Design review of a minibinder against a bacterial DUF5615 domain-containing protein

The target was a bacterial DUF5615 domain-containing protein, with this sequence: MKLLIDENISPIVTEHLRSLGYDVKSIRECCKGYDDEKVVEIALHEERTIITYDLDFGDLYRNFGVSSIILRLRTRNPAIAVKYLVSYLLIMKEHQIDMKGKLAVVTEGKIRTIG

The starting binder had this sequence: QIDELIKKTEKAVAKEKDSSKKIQFLALGMAVLAVVMGLDEADRLFERANNSKDLKEAKKLYKELKKLWEEYKKNN

The two are predicted to dock like this:
């Protein structure tokens, strides 16, 4: 699974996911200041799943079908973000679920998937 | 593969010089171990380490979590 991490997510999360072997592209590294539509273009072109805190990606998913994981967590602490993101990614792998064309909203209590 | 995660976590901690970042790397590794085990005790150890500002305490909690992981593997 190829990931695209939104600019507002801590670089420590990106570093840790890469150390776990994920294919991660970071907007902060390549594409500072890109608006959400440019981020969507990258994700669609490179077939990457967007990782973001921004609920506005729900509308971008509906408009463009971009694969997205929205983290709706009580905190933006990097270890917490990794905990819930990796939990979701492992569930997807275990059930052989493809993120293509799906939107997931991940919270501490449950995961909602649309698509 | 989890044993590889443990090795990578410990390598990253050893390579890093800043105590605050060492704690962050320990907490990140512990987060994944806690997810895999799904045990309340593993979650509590992770949360205590993640909220700690004391590297010695965080290392102690990490060692406790590794011990729990070894017990988990025997039963699963």
């Amino acid at each position: 699974m190829k990931l695209l991490i939104d600019e507002n997510i801590s670089p420590i999360v990106t570093e840790h996911l890469r150390s776990l072997g994920y294919d991660v592209k970071s907007i902060r590294e390549c594409c500072k200041g890109y608006d959400d539509e440019k981020v969507v273009e990258i994700a669609l072109h490179e077939e990457r799943t967007i990782i973001t805190y921004d609920l506005d990606f729900g509308d971008l998913y509906r408009n463009f079908g971009v694969s997205s994981i929205i983290l709706r967590l009580r905190t933006r602490n990097p270890a917490i973000a990794v905990k819930y993101l990796v939990s979701y990614l492992l569930i997807m792998k275990e059930h052989q679920i493809d993120m293509k064309g799906k939107l997931a909203v991940v919270t501490e209590g449950k995961i909602r998937t649309i698509g | 593969q989890i044993d590889e995660l443990i090795k990578k976590t410990e390598k990253a901690v050893a390579k890093e010089k800043d105590s605050s970042k060492k704690i962050q790397f320990l907490a990140l590794g512990m987060a994944v171990l806690a997810v895999v085990m799904g045990l309340d005790e593993a979650d509590r150890l992770f949360e205590r380490a993640n909220n700690s500002k004391d590297l010695k305490e965080a290392k102690k909690l990490y060692k406790e979590l590794k011990k729990l992981w070894e017990e988990y593997k025997k039963n699963n």

All structures and binding outcomes here are predictions drawn from modeled interfaces, and none was measured.

The D43→L variant was predicted to underperform the parent sequence by a wide margin. Binder D43, on helix 3, had formed a salt bridge with target K83, whereas the variant could not be placed reliably on the target. Leaving an uncharged, greasy side chain beside a lysine may have been the cost.

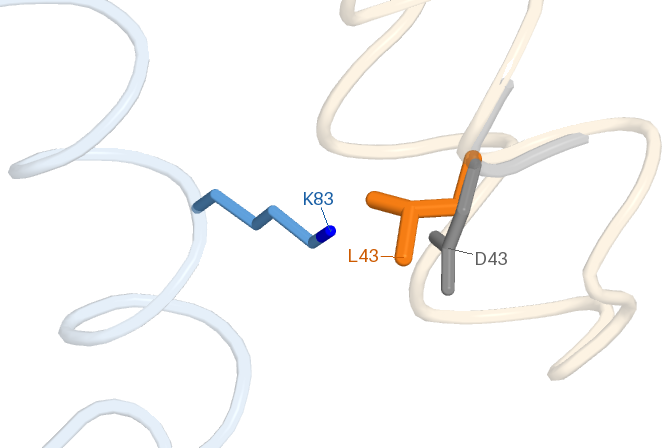
D43→L near target K83, overlaid on the parent's pose, with the old side chain gray, the new one orange and target residues blue, as in all close-ups. Dashes in these pictures mark polar contacts in a single prediction; the text counts only contacts that most of the models share.

With A27→R, predicted binding suffered badly. Binder A27, on helix 2, had only grazed target A79, and no dependable arrangement emerged with arginine. A long, charged side chain probably did not fit there.

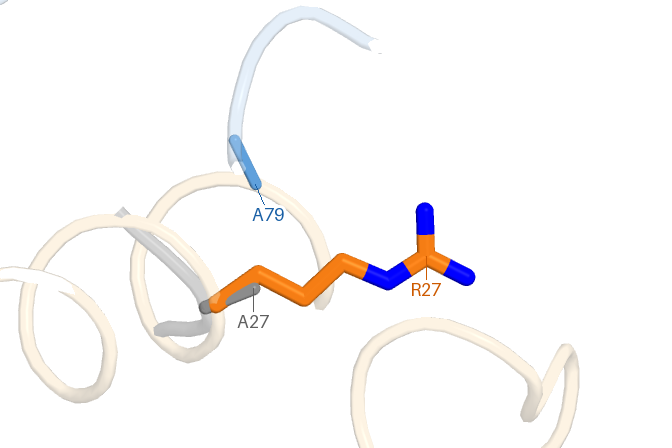
A27→R beside target A79.

The sequence containing V35→E was predicted to bind much more loosely. Binder V35, on helix 2, had rested against target K83 and S87. Glutamate might have paired with the lysine, but the modeled complex became uncertain, suggesting that compact nonpolar contact mattered more than an opposite charge.

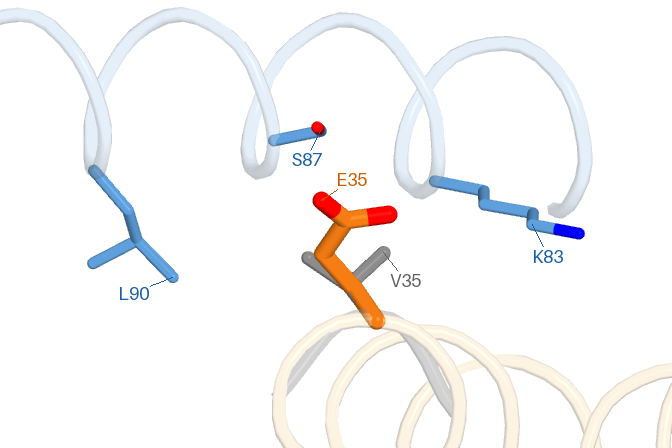
V35→E, overlaid on the parent's pose, with target K83, S87 and L90.

The L28→I candidate roughly matched the parent sequence in predicted binding. Binder L28, on helix 2, had touched target I12, H16, A79 and V82. Isoleucine traded V82 for P78, and binder N50 lost its hydrogen bond to target N77. Rearranging the same bulk brought no evident benefit, so leucine stayed.

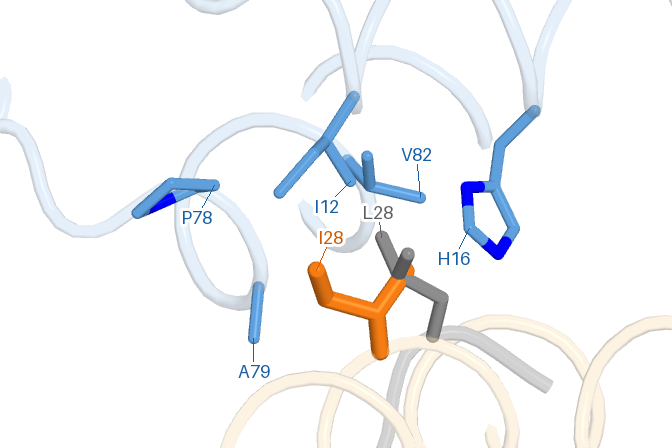
L28→I among target I12, H16, P78, A79 and V82.

With V32→I, predicted binding improved. Binder V32, on helix 2, had just brushed target H16, L20 and V82, while isoleucine settled against them and reached V86. Its extra carbon appeared to fill a largely hydrophobic space while preserving valine's branching next to the backbone. This candidate became the parent sequence.

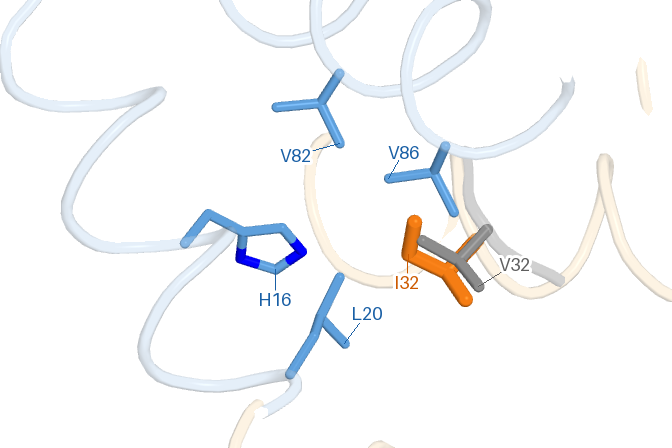
V32→I with target H16, L20, V82 and V86.

The sequence containing D43→E was expected to bind far more weakly. Glutamate retained the charge behind the binder's salt bridge to target K83, yet gave no trustworthy pose. Together with the leucine result, this suggested that aspartate's short reach mattered and charge alone was insufficient.

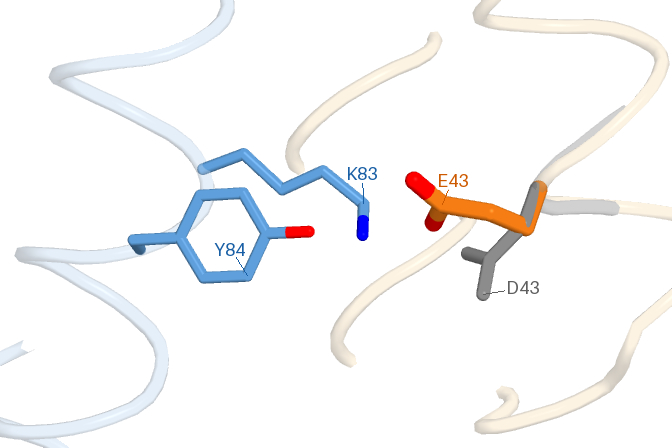
D43→E beside target K83 and Y84.

The L28→M variant fell behind the parent sequence in predicted binding. Methionine kept leucine's contacts with target I12, H16, A79 and V82 and added P78. The wider reach did not help, perhaps because a long side chain crowded this part of the interface.

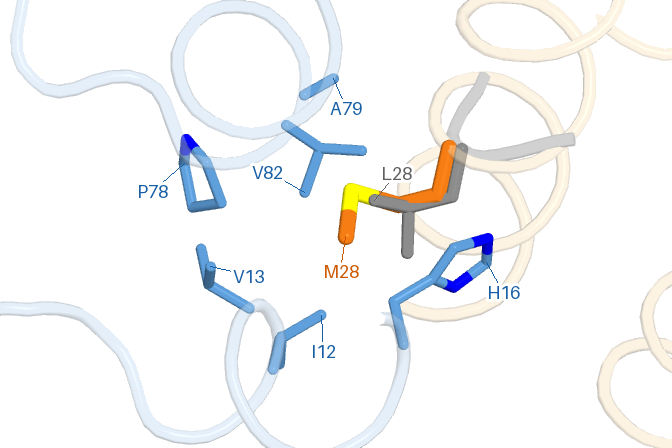
L28→M among target I12, V13, H16, P78, A79 and V82.

With I32→L, predicted binding dropped sharply. Binder I32 had fitted against target H16, L20, V82 and V86, but the leucine variant found no convincing position. Leucine has the same volume and branches farther from the backbone, so shape was the likely problem.

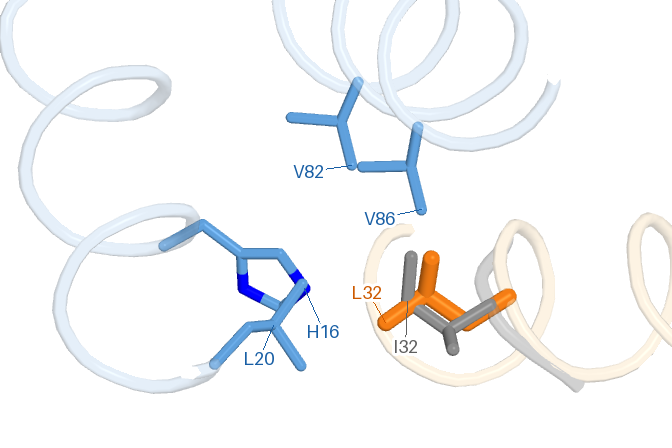
I32→L with target H16, L20, V82 and V86.

The sequence containing Q24→S and D43→E was predicted to bind much less tightly. Binder Q24, on helix 2, had lightly touched target I12, and D43 had paired with target K83. The variant's placement was unreliable. Since D43→E had done comparable harm alone, the serine's effect remained unknown.

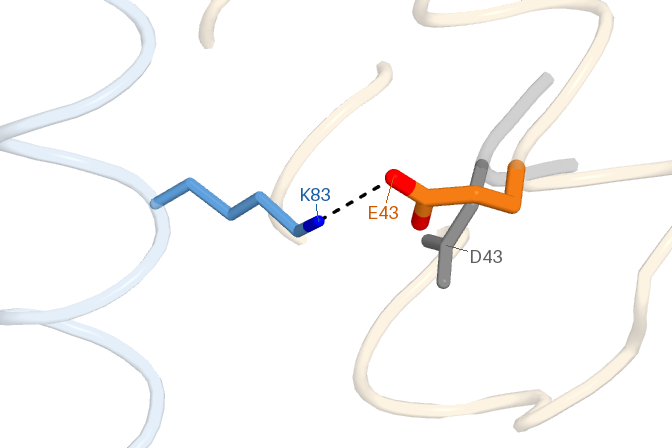
D43→E beside target K83.

The L28→S variant was predicted to outperform the parent sequence by a wide margin. Serine touched target H16 and A79, giving up leucine's hold on I12 and, in this model, V82. Elsewhere, binder L5 and K8, on helix 1, gained packing against target H16 and S19 respectively, and binder Q24 met target P78. Removing bulk plausibly let the surrounding helices sit closer, which also fitted the lack of benefit from isoleucine or methionine. S28 joined I32 in the parent sequence.

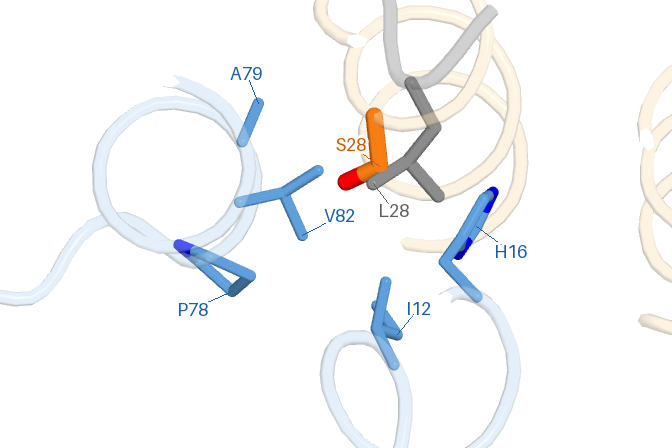
L28→S among target I12, H16, P78, A79 and V82.

With I32→V, predicted binding was essentially unaffected. Valine kept target L20 but lost H16, V82 and V86. Binder L5 gained target S19 and L20, while binder F25 lost its packing against target H16. With S28 present, the binder seemed able to shift and compensate for the smaller residue. Isoleucine was retained.

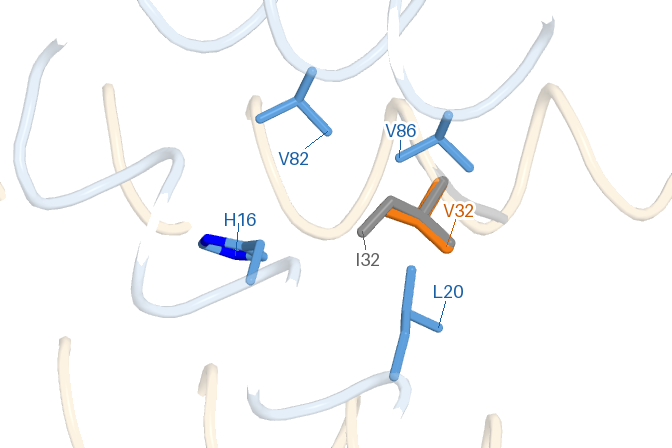
I32→V with target H16, L20, V82 and V86.

The sequence containing G38→K and D40→K was expected to bind far more loosely. Neither binder G38, in a loop, nor D40, on helix 3, had touched the target consistently, so lost contacts did not explain why the complex became uncertain. A strained turn or added positive charge was possible, but the edits were never separated.

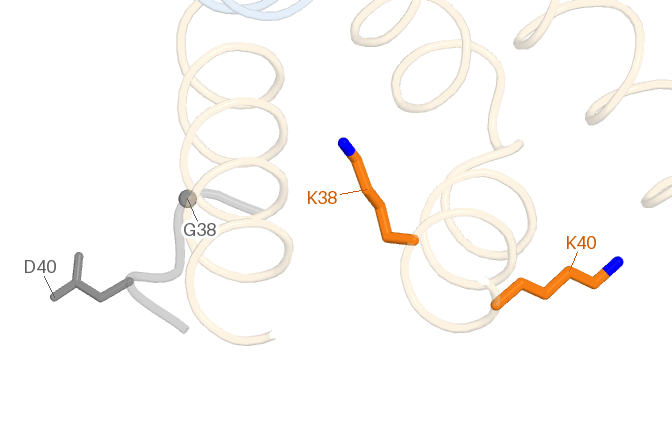
G38→K and D40→K, overlaid on the parent's pose, with no target residue near enough to draw.

The I32→E candidate trailed the parent sequence greatly in predicted binding. Isoleucine's contacts with target H16, L20, V82 and V86 gave way to an unresolved pose. Burying a carboxylate among mostly hydrophobic residues was probably too costly.

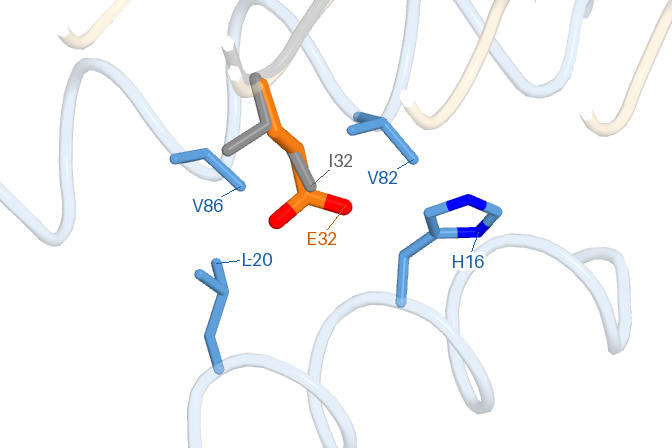
I32→E, overlaid on the parent's pose, with target H16, L20, V82 and V86.

With L5→M and L65→M together, predicted binding improved. Binder L5 had touched target H16, and the flexible methionine extended to S19 and L20 as well. Binder position 65, on helix 4, had no consistent target contact before or after. The new packing made position 5 the likelier contributor, though neither edit was tried alone. Binder D43 also lost its salt bridge to target K83, so that bridge could not fully account for aspartate's apparent value. Both edits entered the parent sequence.

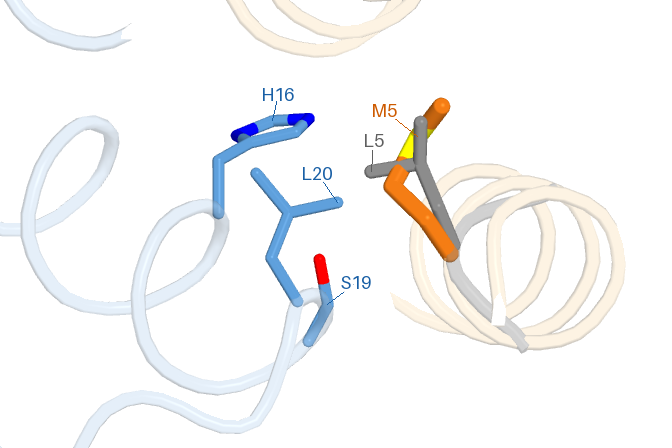
L5→M with target H16, S19 and L20.

The sequence containing M5→H was predicted to bind much more weakly. Histidine still touched target H16 and L20 and formed a hydrogen bond to S19. However, binder T9 exchanged its hydrogen bond to target H16 for simple packing, and that histidine also lost packing from binder F25 and a backbone hydrogen bond from binder G29. The rigid, polar ring seemingly disturbed more around target H16 than its new bond repaid.

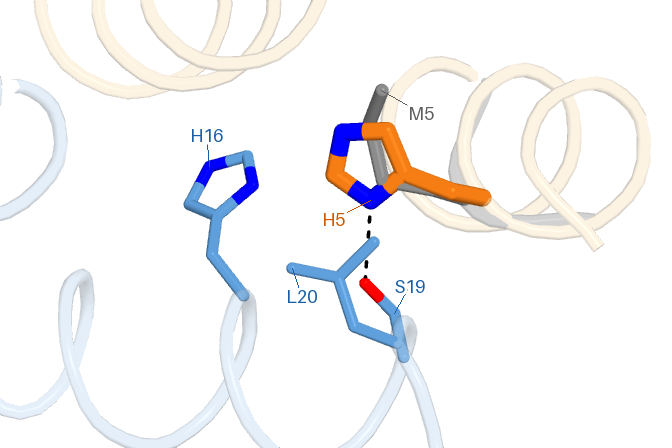
M5→H with target H16, S19 and L20.

The A31→L variant performed far below the parent sequence in predicted binding. Binder A31, on helix 2, had lain against target K83, and leucine left the complex without a credible arrangement. The gap probably had room for little beyond a methyl group.

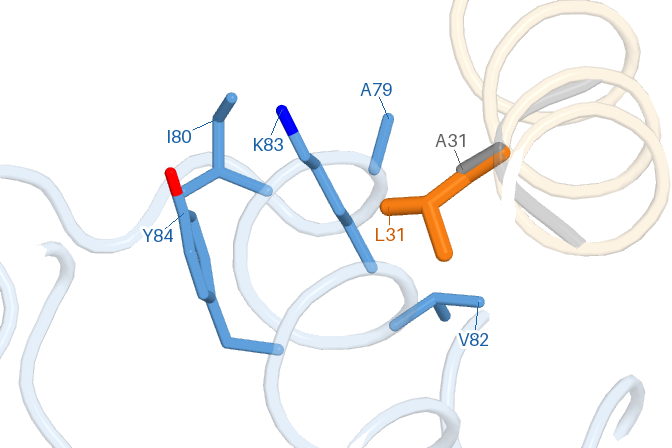
A31→L, overlaid on the parent's pose, with target A79, I80, V82, K83 and Y84.

With K8→M and Q24→R together, predicted binding barely changed. Binder M8 added target E15 and H16 to lysine's contact with S19, while binder R24 kept target P78 but lost I12. Binder S28 gained a hydrogen bond to the backbone of target A79, and binder F25 lost its backbone hydrogen bond to target H16. Gains and losses may have canceled, and neither edit was carried forward.

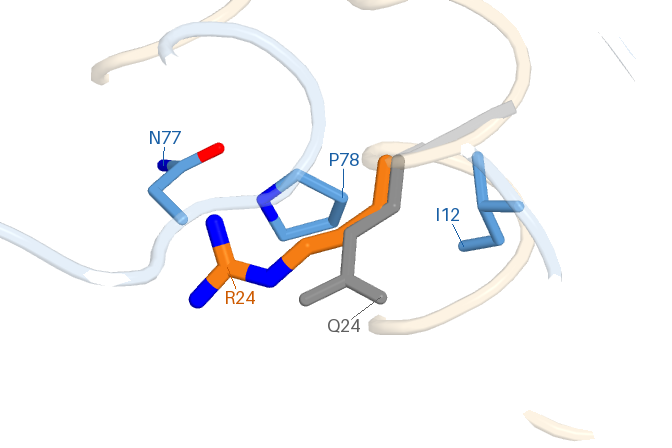
Q24→R near target I12, N77 and P78.

The sequence containing Q24→W was expected to bind far less tightly. Tryptophan touched target I12 and P78 just as glutamine had, so the contacts did not explain the decline. The broad, rigid ring may have been harder to accommodate than a flexible side chain.

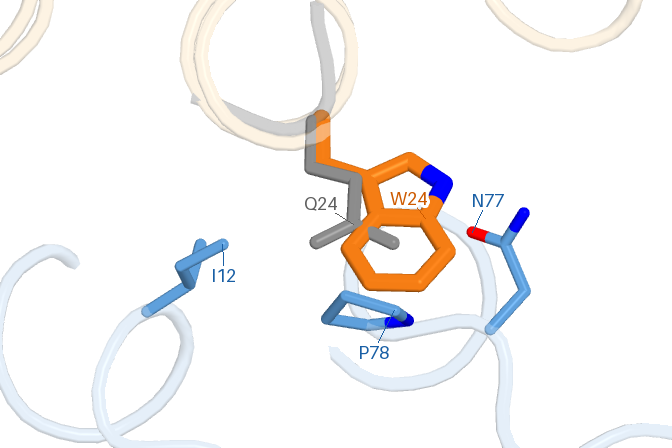
Q24→W near target I12, N77 and P78.

The G29→Q variant was predicted to underperform the parent sequence severely. The backbone of binder G29, on helix 2, had formed a hydrogen bond with target H16, and with glutamine no reliable pose remained. Glycine's lack of a side chain probably allowed that close approach.

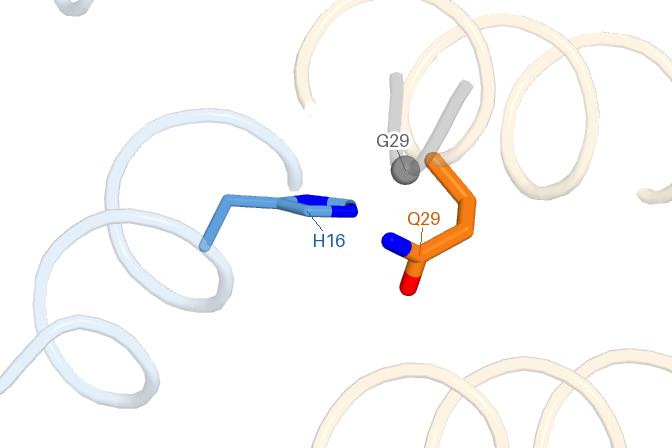
G29→Q beside target H16.

The best design carried L5→M, L28→S, V32→I and L65→M. It had a confidently modeled interface and was predicted to bind far better than the starting binder. Its sequence was: QIDEMIKKTEKAVAKEKDSSKKIQFLASGMAILAVVMGLDEADRLFERANNSKDLKEAKKLYKEMKKLWEEYKKNN

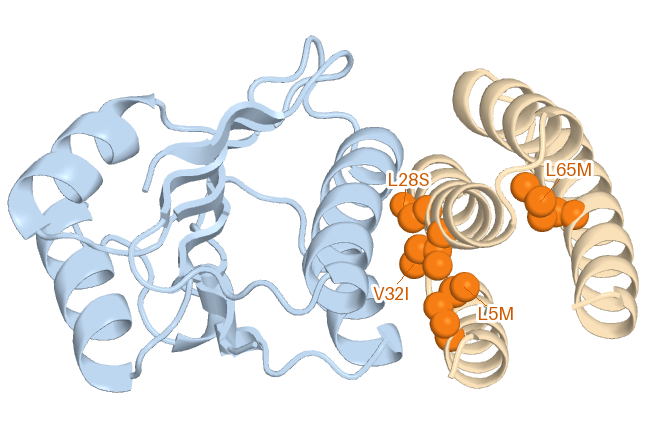
The final complex, with the target pale blue, the binder pale orange and side chains that differ from the start as orange spheres.

Overall, the predictions favored a binder whose helix 2 lay close against the target, with target H16 surrounded by binder M5, T9, F25, S28, G29 and I32. They favored small residues along that helix: alanine at 27 and 31, serine at 28 and glycine at 29. Binder position 32 suited a beta-branched hydrophobic residue, isoleucine or, alongside S28, valine, facing the patch around target L20, V82 and V86. Position 35 suited valine against target K83 and S87, and position 5 a flexible nonpolar side chain reaching target S19 and L20. On helix 3, aspartate was preferred at 43 even though its salt bridge did not persist. Binder F25, F46 (against target A79, I80 and K83) and the hydrogen bonds from T9 to target H16 and N50 to target N77 belonged to the final interface, but these positions were never varied.

The predictions disfavored added bulk at binder positions 27, 29 and 31, a long side chain at 28, the rings tried at 5 and 24, glutamate at 32, 35 or 43, leucine at 32 or 43, and the paired lysines at 38 and 40. A close fit appeared to matter more on this target than the reach of any single side chain.